Client: A phenylalanine on a strand sits among aliphatic side chains at this site on the NAD(P)-binding domain-containing protein from Exiguobacterium. My binder is a nanobody.

The target: MQIGLIGLGKMGYNLALNLSDHGHDVVGTDAGNVEATSKFEIVPTLEDVIAQLETPRVVWAMVPAGDITEAVLAELLEKLEPGDIVIDGGNSNYKLSVARAEQFSAKGIAFFDCGTSGG

The starting nanobody: QVQLVESGGGLVQTGDSLRLSCAASGRTDSILIMGWFRQAPGKERELVAAILWENGSTYYADFAKGRFTISRDNAKNMLYLRMSSLKPEDTAVYYCAAFSLEGGSVGYALFDYWGQGTQVTVSS

How do they meet?

Consultant: Every structure and outcome here is computed rather than measured. Numbering runs sequentially along each chain, without an antibody scheme. That phenylalanine is target F112, and the binder's CDR2 rests against it. CDR3 covers target M1, L19, P56, V58 and I85, among others. We compare each candidate with the parent sequence, meaning the best design up to that point.

Client: Would L52→N in CDR2 make the binder better?

Consultant: Probably not; it looks worse. Binder L52 lies against target F112, and with asparagine there is no reliable pose. Losing a greasy partner for the ring may be the cost in this background.

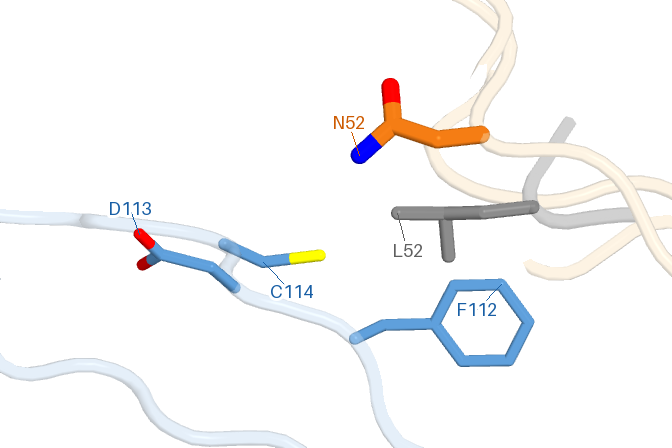
L52→N beside target F112, D113 and C114, with the old side chain gray, the new one orange and target residues blue. Throughout, dashed lines are the polar contacts of just the one model drawn; the description keeps to bonds found in a majority of the models.

Client: Compare I33→S/S57→G/A109→M with the parent sequence: which binds more tightly?

Consultant: The parent sequence is predicted to. There, I33 in CDR1 meets target I85 and I87, S57 in CDR2 meets target F112, and A109 in CDR3 meets target D25. The candidate cannot be placed with confidence. Serine seems a poor match for isoleucines, but no single mutation can be blamed.

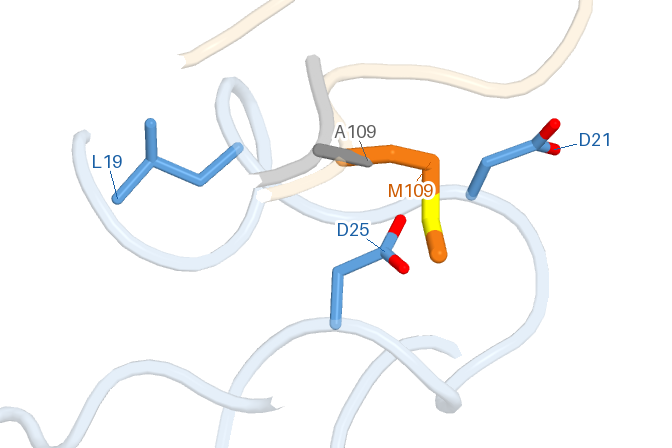
A109→M, laid onto the earlier pose, near target L19, D21 and D25.

Client: How does L52→N/Y108→R/L110→N fare?

Consultant: It fares better in the prediction and becomes the parent sequence. The pose shifts. Binder N52 still touches target F112 and adds a hydrogen bond to the D113 backbone. In CDR3, Y108 gives up backbone pairing with target N18 and L19, and its replacement arginine forms a salt bridge with target E54. Binder position 110 moves from target M1, I3 and V58 to P56.

Meanwhile binder F99 gains target I3, W60 and I87, all hydrophobic strand residues, while binder F37, L47 and L101 let go of target P56, G83 and L19 respectively. Since L52→N alone looks worse, the gain appears to need at least one of its companions.

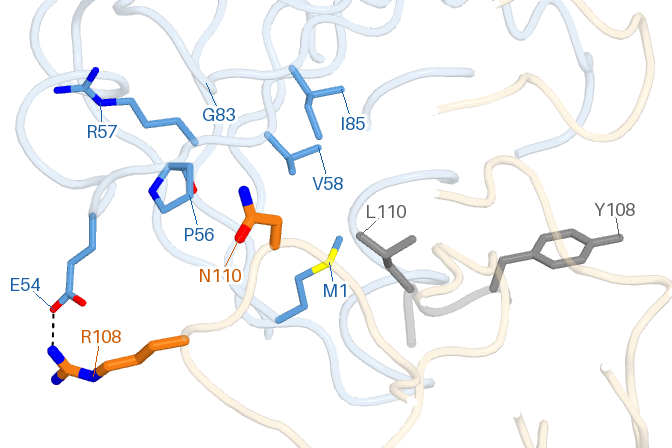
L110→N and Y108→R, with the old binder laid onto the new pose, near target M1, E54, P56, V58 and I85.

Client: Is binding preserved with N110→R?

Consultant: No, it is predicted to fall sharply. Binder N110 sits against target P56, and the arginine candidate has no dependable pose. A long, charged side chain may not fit there.

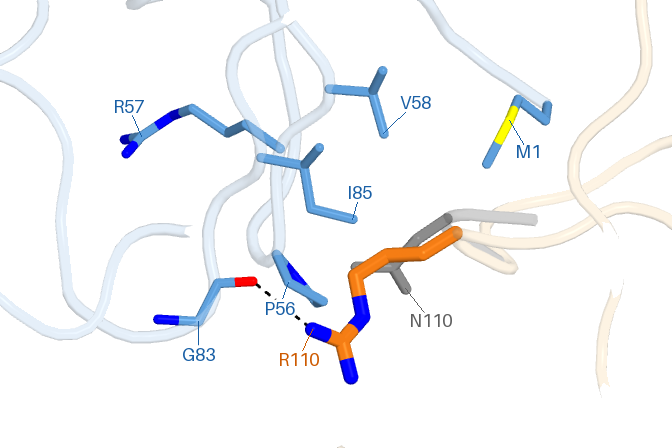
N110→R among target M1, P56, R57, V58, G83 and I85.

Client: Would E102→N in CDR3 improve things?

Consultant: Probably not; it looks unchanged, so E102 stays. Both side chains lean on target H22. Asparagine adds a hydrogen bond to it, perhaps worth little because it only replaces one with water.

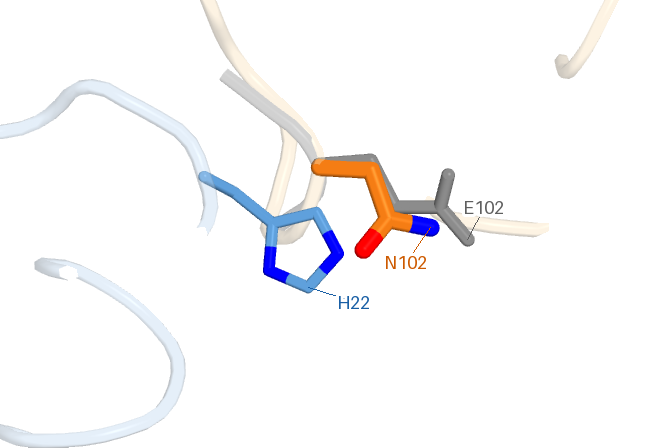
E102→N next to target H22.

Client: Which binds more tightly, G103→P or the parent sequence?

Consultant: The parent sequence, by a wide predicted margin. The backbone of G103, in CDR3, hydrogen-bonds to target H24. Proline restricts the backbone and lacks an amide hydrogen, either of which could upset this loop, though there is no trustworthy pose to inspect.

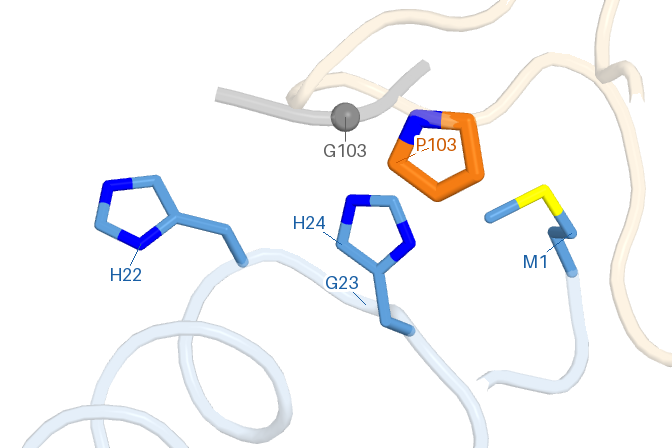
G103→P near target M1, H22, G23 and H24.

Client: How does A50→W/Y59→L/S105→A do?

Consultant: It is expected to do far worse. In the parent's CDR2, A50 touches target F112, while Y59 lies across target S105, G108, I109 and A110 and hydrogen-bonds to the G108 backbone. The binder's own S105, in CDR3, only grazes target M1. Tryptophan may crowd the site and leucine cannot keep the tyrosine's bond, but the placement is uncertain and the effects are inseparable.

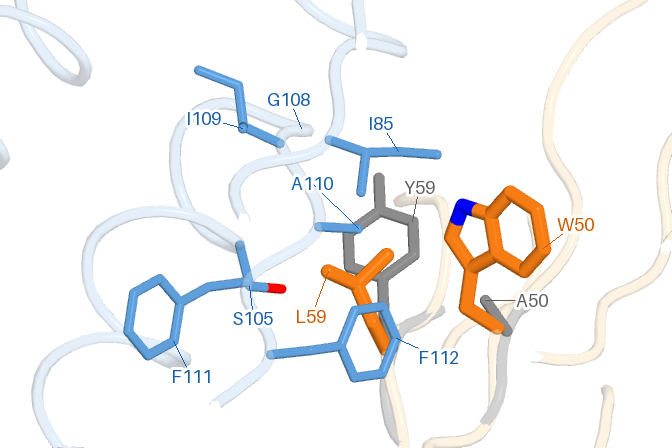
Y59→L and A50→W, laid onto the earlier pose, near target I85, S105, G108, I109, A110 and F112.

Client: Does binding survive F111→Y in CDR3?

Consultant: No, modelled binding is greatly reduced. Binder F111 rests on target I85, and the candidate finds no convincing pose. The only addition is a hydroxyl, which suggests a spot too tight or too nonpolar for it.

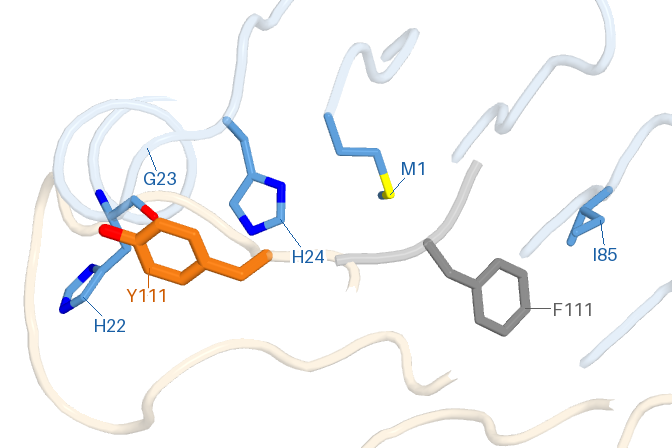
F111→Y, laid onto the earlier pose, near target M1, H22, H24 and I85.

Client: Would A109→G make a better binder?

Consultant: Probably, yes, and it is carried forward. Alanine just brushes target M1, and glycine brushes M1 and P56. Next door, binder N110 gains contact with target V58, although binder G103 loses its bond to target H24. A more flexible backbone may help N110 settle in.

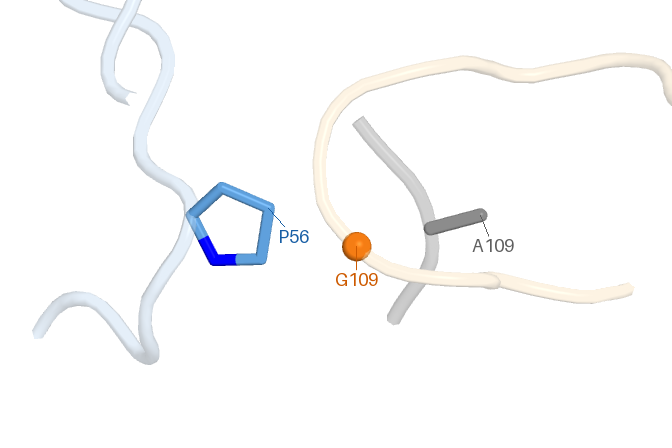
A109→G beside target P56.

Client: Between N110→D and this parent sequence, which is the tighter binder?

Consultant: The prediction strongly favors the parent sequence. Binder N110 now touches target P56 and V58 and hydrogen-bonds to the G83 backbone. Aspartate keeps only P56, and binder G103 also loses its backbone pairing with target H22. The two side chains are similar in size, so the likely trouble is trading a hydrogen-bond donor for a negative charge.

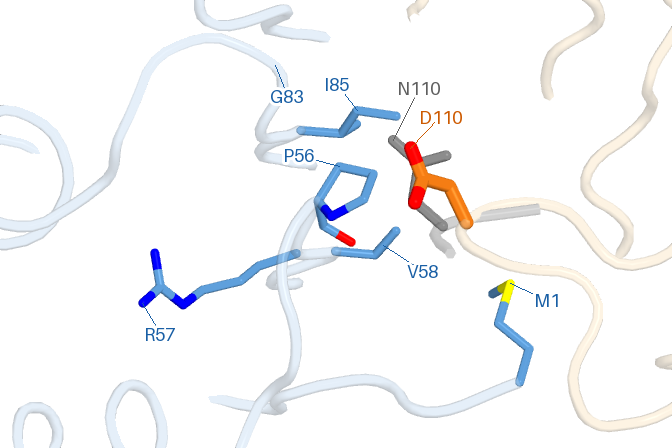
N110→D among target P56, R57, V58, G83 and I85.

Client: How does G109→F fare?

Consultant: About equally, as modelled, so glycine stays. Glycine skims target M1 and P56, and the large ring merely skims P56. There seems to be room here but little to grip. That also cautions against flexibility as the whole explanation for glycine's advantage over alanine.

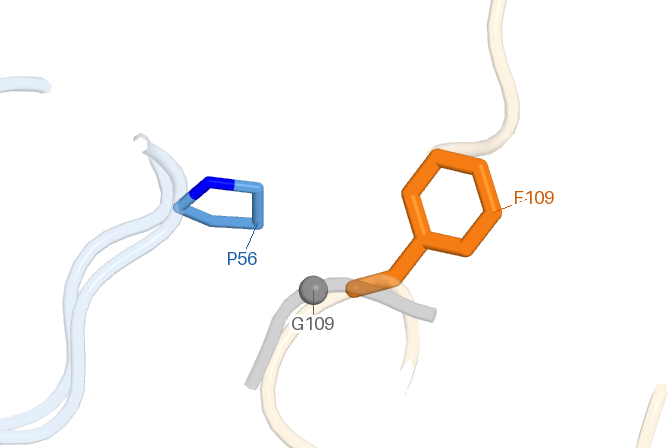
G109→F beside target P56.

Client: Is binding preserved in the F111→S candidate?

Consultant: No, a large drop is predicted. Serine makes no lasting target contact where phenylalanine meets I85, and binder N110 loses target V58. Framework residues F37 and L47 regain target P56 and G83, without making up the difference. A small polar residue may leave this part of CDR3 unsupported.

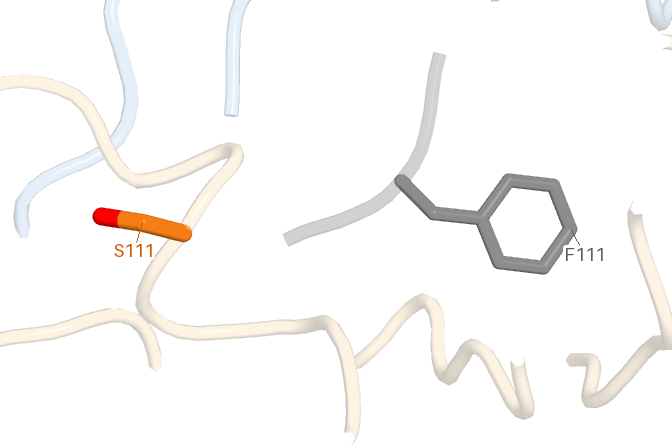
F111→S, with the old binder laid onto the new pose and no target residue near enough to draw.

Client: Would A50→L/T58→S/G103→A help?

Consultant: Probably not; it looks worse. Binder L50 keeps target F112 and adds I85. Binder A103 keeps the backbone pairing with target H22 and adds G23 and H24, while S58 in CDR2 loses threonine's faint touch on target F112. Elsewhere, binder F99 loses target W60 and binder D112 loses its hydrogen bond to target H24. Those losses may outweigh the new packing, though which mutation causes them is unclear.

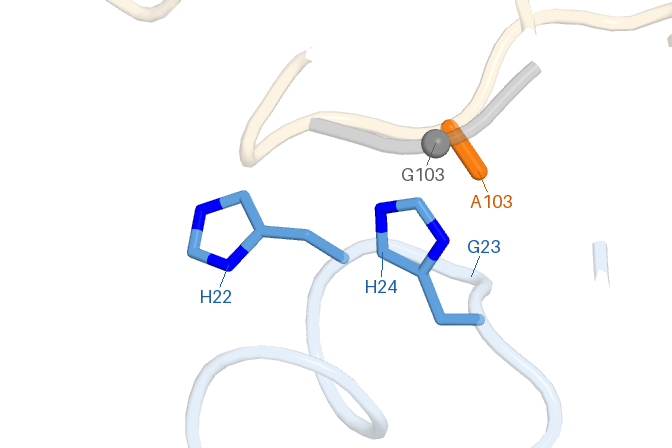
G103→A beside target H22, G23 and H24.

Client: Compare F111→M with the parent sequence: which holds the target more tightly?

Consultant: The F111→M candidate, by a large predicted margin, and it becomes the parent sequence. Methionine only grazes target M1 and I85, whereas phenylalanine presses on I85, and neighboring binder D112 gains packing against target H24. These contacts hardly explain so large a gain. Given the tyrosine and serine results, a flexible hydrophobic chain may simply support the loop best.

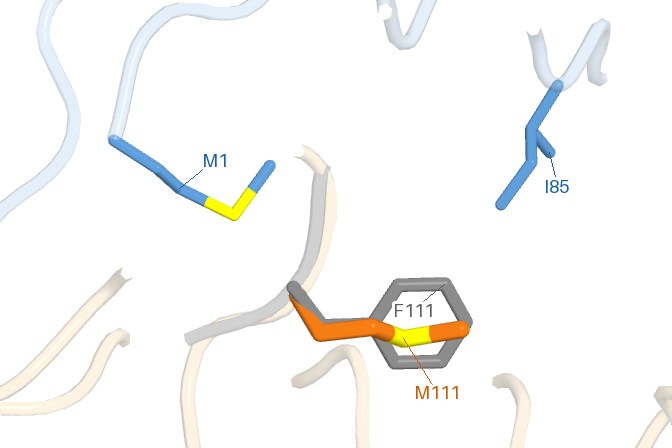
F111→M near target M1 and I85.

Client: Briefly, how does N110→W do?

Consultant: Far worse, by the prediction. Binder N110 now nestles among target P56, R57, V58 and I85, bonded to the G83 backbone. Tryptophan keeps P56, V58 and I85 but loses R57 and that bond. Binder F99 also loses target V58, and binder D112 its packing on target H24. Bulk seems no substitute for a compact amide.

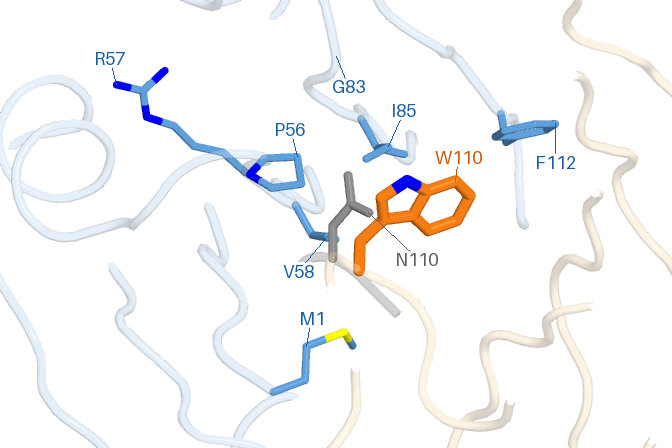
N110→W among target P56, R57, V58, G83 and I85.

Client: Does binding hold up with N52→D/Y59→F/G103→R?

Consultant: No, it is computed to be much weaker. Binder D52 stays on target F112 but loses the bond to the D113 backbone. Binder F59, lacking the hydroxyl, loses the bond to target G108 and contact with target S105. Binder R103 gives up the pairing with target H22 and finds no stable replacement, and binder D112 loses packing on target H24. Each mutated position loses hydrogen bonding to the target backbone, so any could contribute.

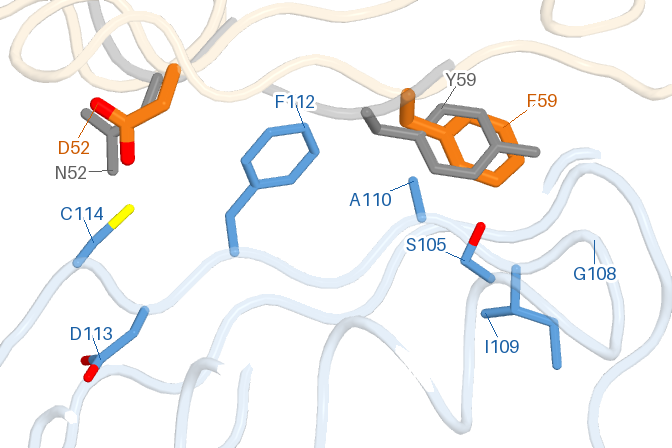
Y59→F and N52→D near target S105, G108, I109, A110, F112 and D113.

Client: Would D112→Y in CDR3 make the binder better?

Consultant: Probably not; it looks far worse. Aspartate touches target M1 and H24 and hydrogen-bonds to the histidine. Tyrosine keeps M1 but turns to target P56 and V58, bonding to the P56 backbone, and the pose shifts. Binder F37, L47 and L101 recover their starting contacts, while binder N52 loses its bond to target D113 and binder F99 loses target M1 and W60. The aspartate may help hold the whole orientation.

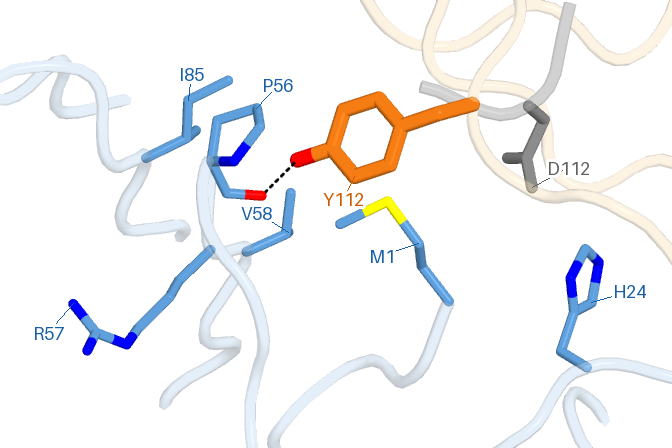
D112→Y near target M1, H24, P56, R57, V58 and I85.

Client: Which design comes out best overall?

Consultant: The one carrying L52→N/Y108→R/A109→G/L110→N/F111→M. It is predicted to bind far better than the start, with a confidently modelled interface.

Its sequence: QVQLVESGGGLVQTGDSLRLSCAASGRTDSILIMGWFRQAPGKERELVAAINWENGSTYYADFAKGRFTISRDNAKNMLYLRMSSLKPEDTAVYYCAAFSLEGGSVGRGNMDYWGQGTQVTVSS

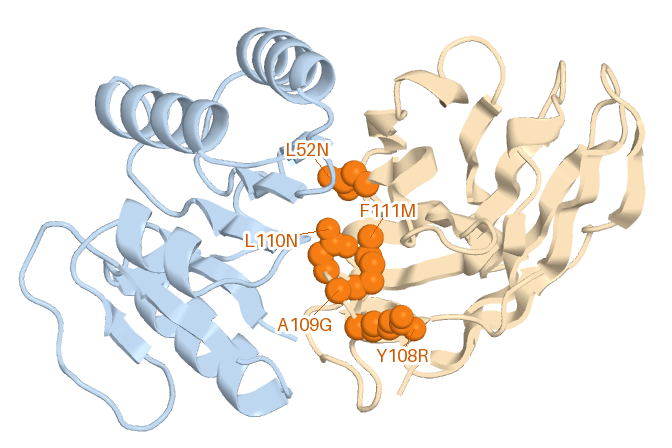
The whole final complex, with the target pale blue, the binder pale orange and side chains that differ from the start as orange spheres.

Client: So what does this target want from a binder?

Consultant: The predictions favor hydrophobic cover for its strands. Binder F99 spans target M1, I3, V58, W60 and I87, with binder L32 and L101 also on W60, and binder I33 and A50 on target F112. Around that core they favor well-placed hydrogen bonds: binder N110 to the target G83 backbone, D112 to target H24, and G103 pairing with the backbone of target H22. Binder N52 and Y59 bond to the backbones of target D113 and G108, though the case for them rests on combined mutations.

The clearest preferences are a compact neutral amide at binder position 110 and methionine at 111. Position 109 accepts glycine or phenylalanine, and 102 glutamate or asparagine. The predictions disfavor charge or bulk at 110, serine or tyrosine at 111, proline at 103 and tyrosine at 112, and they give little reason to chase new packing at the expense of F99's contact with target W60.